# Designing an antibody against GlvB

A lone cysteine sits in a loop of the target, the EIIB domain of the *Shigella flexneri* phosphotransferase component GlvB, at a site it shares with arginines, histidines and hydrophobic side chains. Nothing here was measured in a lab: structures and outcomes alike were computed.

Target: LDQAAGILQALGGVGNISSINNCATRLRIALHDMSQTLDDEVFKKLGAHGVFRSGDAIQVIIGLHVSQLREQLDSLINSHQSA

Starting antibody Fv, numbered sequentially along each chain: VH: EVQLVESGGGLVQPGGSLRLSCAASGFTFSDSWMNWVRQAPGKGLEWVGEIYSKKRGGTTHYAESVKGRFTISRDDSKNSLYLQMNSLKTEDTAVYYCARGIIEIEDGRVTSFYFDPWGQGTTVTVSS VL: DIVMTQTPLSLSVTPGQPASISCKSSQSLLDDDGTENLNWVLQKPGQSPQRLIYEASNLESGVPDRFSGSGSGTDFTLKISRVEAEDVGVYYCMQWASGLTFGQGTKLEIK

1. Let's talk about heavy R109D with light L100I. The pair hurt predicted binding. Heavy R109 had grazed target R26, and light L100 had rested against target L64. An aspartate near an arginine looks attractive, while isoleucine moves a branch closer to the backbone, but the variant could not be placed reliably, so the cause stayed unclear.

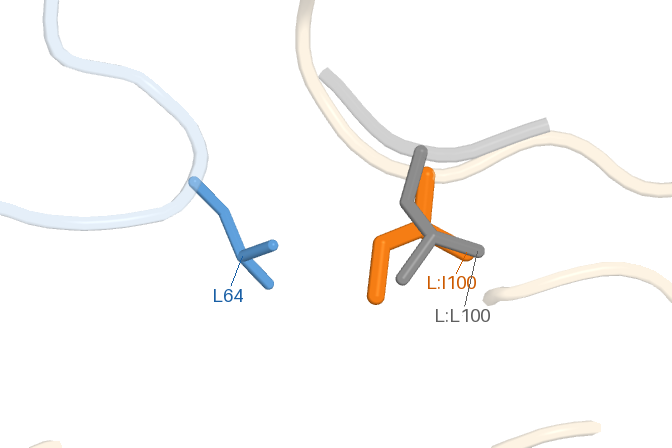
Light L100I beside target L64, with the old side chain gray, the new one orange and the target blue. Dashes in these pictures mark polar contacts in a single prediction; only those that persist from model to model count as bonds in the text.

2. Heavy E50L with heavy G108W likely made a slightly looser binder than the running best, still the starting design. Heavy E50 had brushed target L64 and H65, and heavy G108 had skimmed target R26, F52, Q59 and I61. No dependable structure emerged to separate the lost charge from the added bulk.

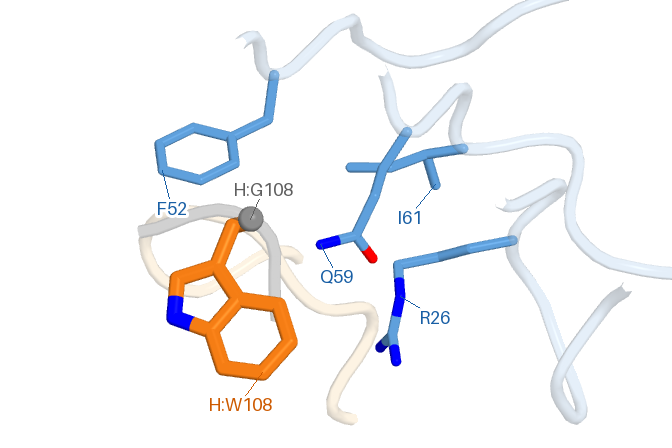
Heavy G108W with target R26, F52, Q59 and I61.

3. Benchmarked against the running best, the variant with heavy E50T and light D31F ranked far lower for predicted binding. Light D31 had lain against target C23, near target R26 and R28. Removing an acid beside that positive patch may have been costly, but heavy E50 changed too, and the new arrangement was uncertain.

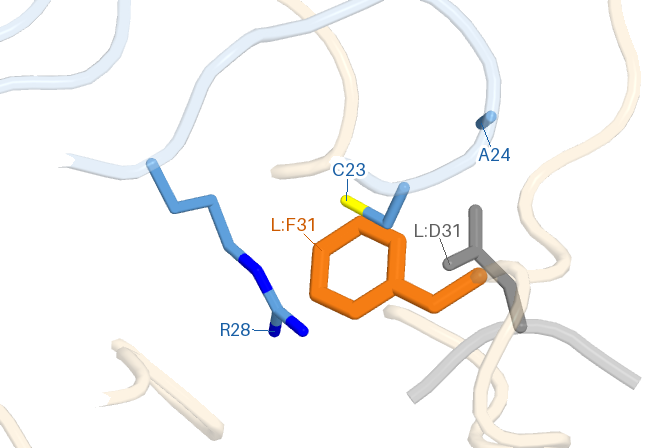
Light D31F with target C23, A24 and R28.

4. Had the binder taken on heavy E50Y and heavy G108T, the expected result would have been a loss of binding. Both original residues touched the target only lightly, and the new contacts could not be established. The glutamate or the flexible glycine may have supported the antibody's own loop shapes.

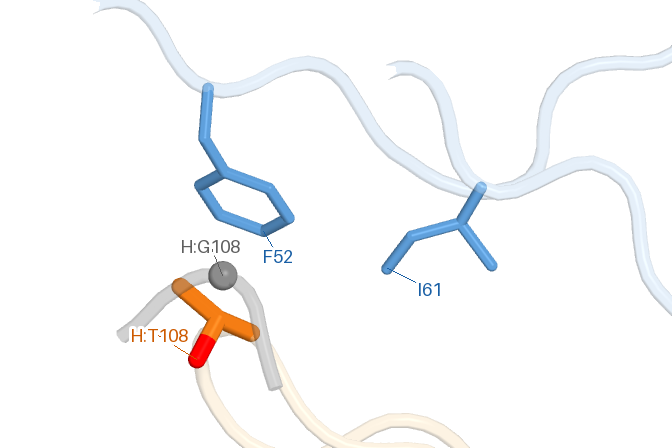
Heavy G108T with target F52 and I61.

5. Consider heavy E50S with heavy Y52Q. Together they weakened modelled binding. Heavy Y52 had pressed against target G47 and H65, hydrogen bonding to H65 and the backbone of target I62. Glutamine lacks that broad ring, a plausible cost, although no trustworthy complex was available to show it.

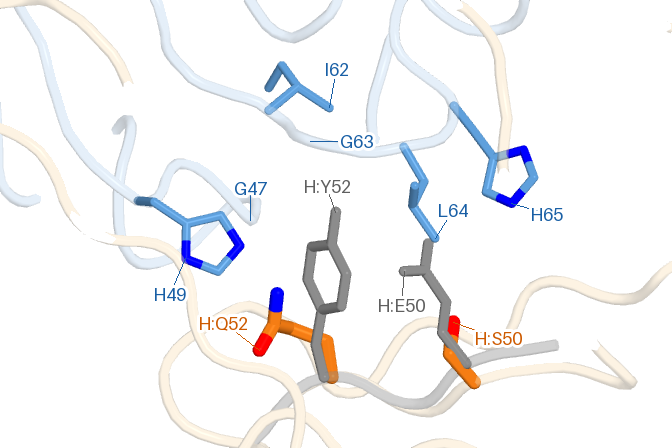
Heavy Y52Q and E50S with target G47, H49, I62, G63, L64 and H65.

6. Heavy I103M with light N58K likely left the binder neither tighter nor looser. The methionine kept isoleucine's contact with target H49 and also reached target I61, while light position 58 had no lasting contact before or after. The added reach brought no net gain, and the starting design remained the running best.

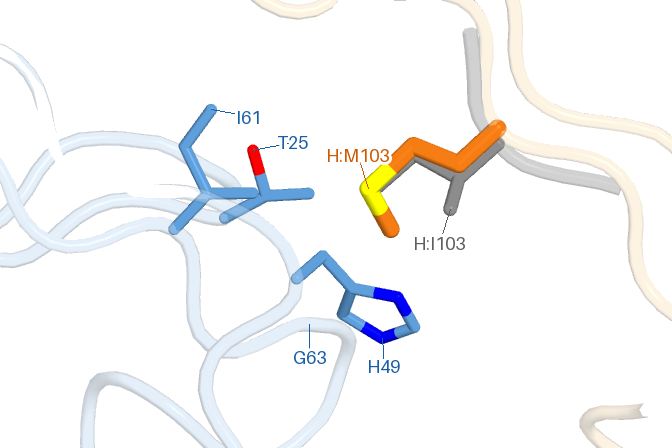
Heavy I103M with target T25, H49, I61 and G63.

7. Set against the running best, heavy I103M with heavy F113L ranked higher for predicted binding, and both were carried forward. Heavy M103 stayed on target H49. Heavy F113 had covered target T25 and L64; the leucine kept L64, and heavy V110 took over T25. The smaller side chain may have let CDR-H3 settle better, though F113L was never tried alone.

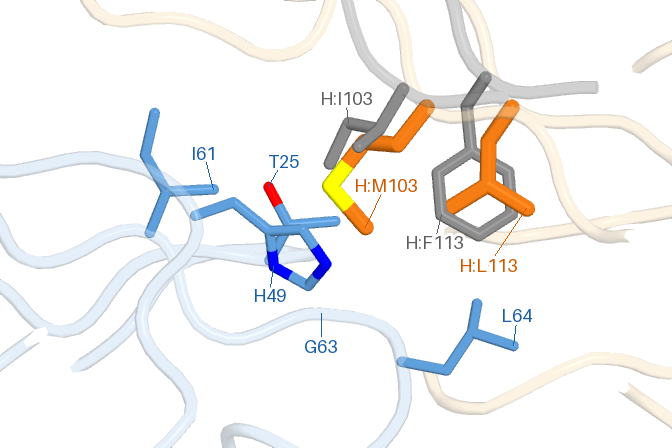
Heavy I103M and F113L with target T25, H49, I61, G63 and L64.

8. With heavy Y52F and heavy K55E added, the computed result was an improvement in binding, and both were kept. Without its hydroxyl, heavy residue 52 lost the hydrogen bond to the target I62 backbone, and it now only grazed target G47, H49 and I62. Heavy E55, like the lysine before it, just brushed target K44 and K45. The contacts did not explain the gain, but replacing repulsion with attraction near those lysines could have.

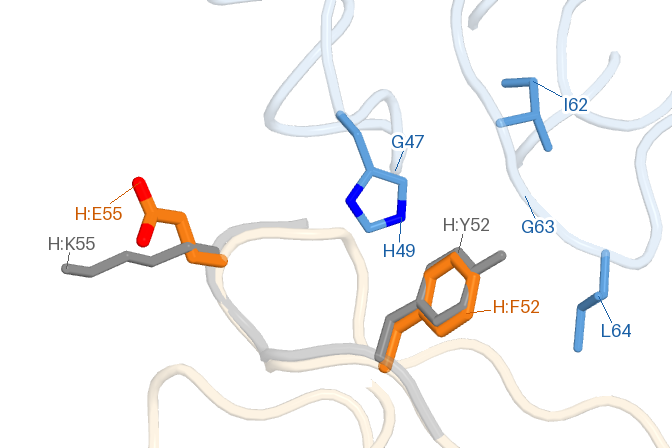
Heavy Y52F and K55E with target G47, H49, I62, G63 and L64.

9. Let's turn to heavy I105L with light A97V. This pair badly hurt predicted binding. Heavy I105 had sat on the target's strand residues H49 and I61, and light A97 had lightly met target A24. Leucine may have fitted the strands poorly, or valine may have crowded the loop; no reliable complex settled the question.

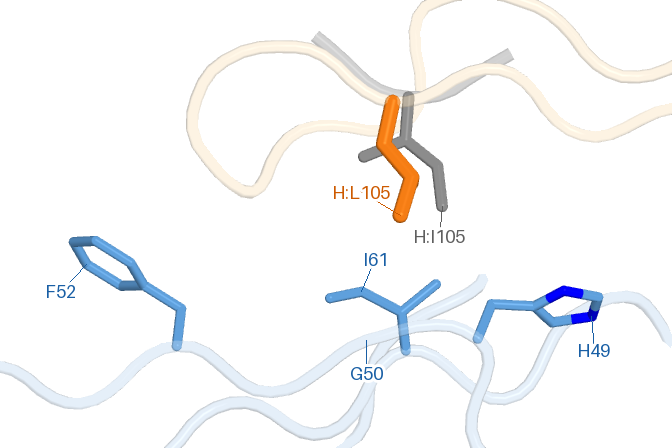
Heavy I105L with target H49, G50, F52 and I61.

10. Heavy R56Y with heavy I105A likely made the binder looser than the running best. The tyrosine kept arginine's backbone hydrogen bond to target G47 and its contacts with G47 and H49, while trading a hydrogen bond to target A48 for packing. The alanine lost target H49 and scarcely reached target I61, suggesting that lost hydrophobic cover was the problem.

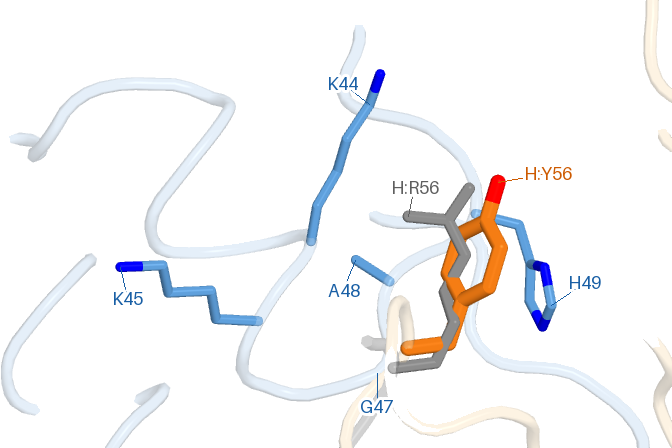
Heavy R56Y with target K44, K45, G47, A48 and H49.

11. Compared with the running best, heavy M103G with light A97Y ranked far lower for modelled binding. Glycine removed the side chain that had touched target H49, and tyrosine put a large ring where alanine had bordered target A24. Either could have done the damage, and the complex was too uncertain to interpret.

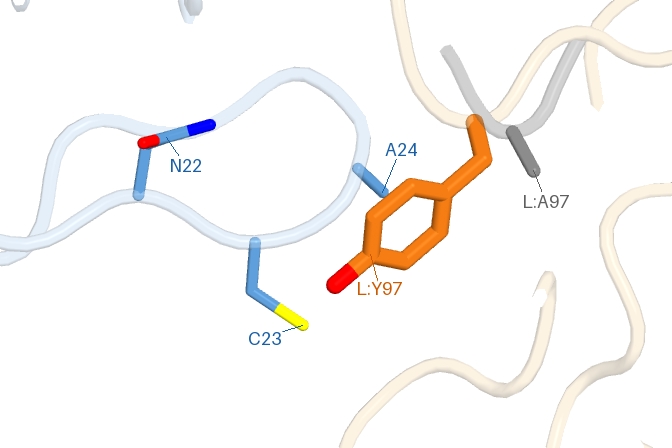
Light A97Y with target N22, C23 and A24.

12. With heavy M103I and light A97S added, the expected result was weaker binding. Isoleucine still met target H49, and serine still skimmed target A24. Elsewhere, heavy V110 left target T25, and heavy R56 and light D31 lost hydrogen bonds to the target backbone, though D31 gained a salt bridge to target R26. These mixed shifts singled out neither mutation.

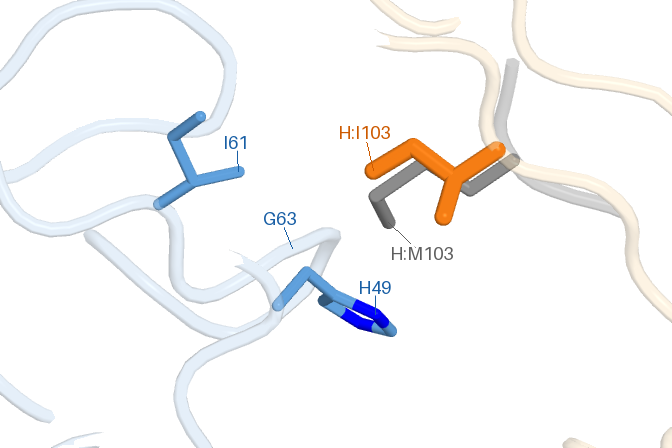
Heavy M103I with target H49, I61 and G63.

13. Now take heavy W33H with heavy R56Y. They helped predicted binding and joined the running best. Heavy W33 had leaned on target L64, whereas the histidine touched and hydrogen bonded to target H49. Heavy Y56 spread across target K44, G47, A48 and H49, keeping the backbone bond to G47. Heavy E55 also formed a salt bridge with target K44, and heavy F52 closed onto target H49. A closer fit along this stretch probably explained the pair's gain.

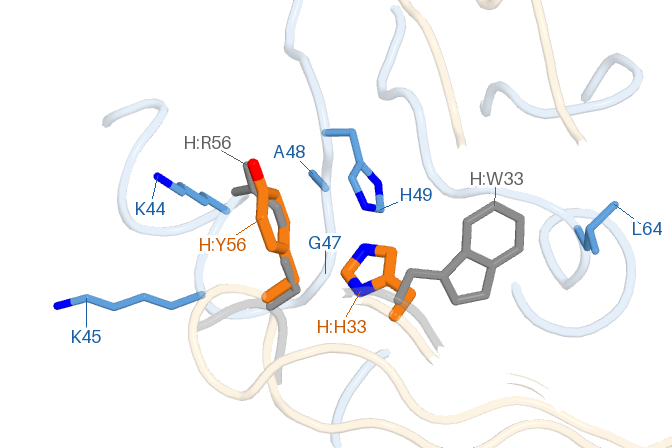
Heavy R56Y and W33H with target K44, K45, G47, A48, H49 and L64.

14. Heavy Y56T with light D32E likely made a much looser binder than the running best. Threonine kept the backbone bond to target G47 but lost the ring's packing. The hydrogen bond from heavy H33 to target H49 and the salt bridge from heavy E55 to target K44 also disappeared. Light E32 preserved aspartate's salt bridges to target R26 and R28, making the missing tyrosine the likelier cause.

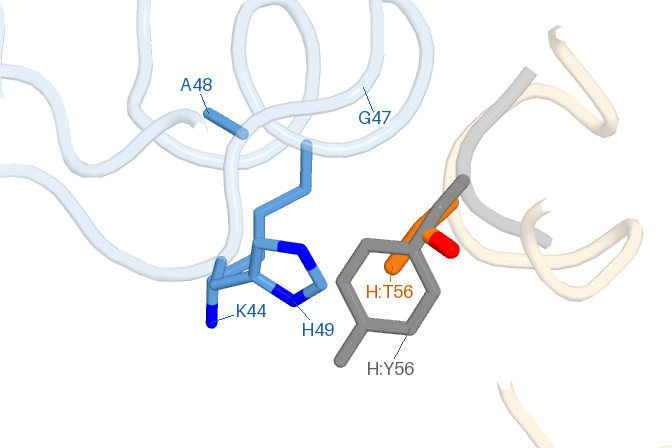
Heavy Y56T with target K44, G47, A48 and H49.

The overall best was variant 13, carrying heavy W33H, Y52F, K55E, R56Y, I103M and F113L with an unchanged light chain. It ranked far above the start for predicted binding, and its interface was modelled with moderate confidence.

Final design: VH: EVQLVESGGGLVQPGGSLRLSCAASGFTFSDSHMNWVRQAPGKGLEWVGEIFSKEYGGTTHYAESVKGRFTISRDDSKNSLYLQMNSLKTEDTAVYYCARGIMEIEDGRVTSLYFDPWGQGTTVTVSS VL: DIVMTQTPLSLSVTPGQPASISCKSSQSLLDDDGTENLNWVLQKPGQSPQRLIYEASNLESGVPDRFSGSGSGTDFTLKISRVEAEDVGVYYCMQWASGLTFGQGTKLEIK

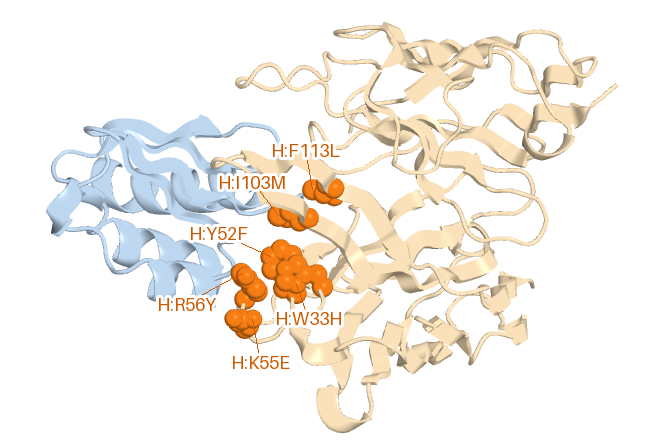
The final complex, with the target pale blue, the binder pale orange and side chains that differ from the start as orange spheres.

The predictions favored surrounding target H49 with rings and hydrophobic side chains: a hydrogen-bonding histidine at heavy 33, aromatics at heavy 52 and 56, methionine at heavy 103 and isoleucine at heavy 105. They also favored acids facing the positive patches, with heavy E55 at target K44 and light D32 at target R26 and R28. Leucines at heavy 113 and light 100 covered target L64, heavy H61 hydrogen bonded to target H65, and light D31, light W96 and heavy V110 lined the cysteine loop.

The changes to avoid, by these predictions, were shrinking heavy 56, 103 or 105 to small residues, enlarging light A97, making light D31 aromatic, and replacing heavy E50 or G108. Every mutation came with a partner, so each warning is an inference from pairs.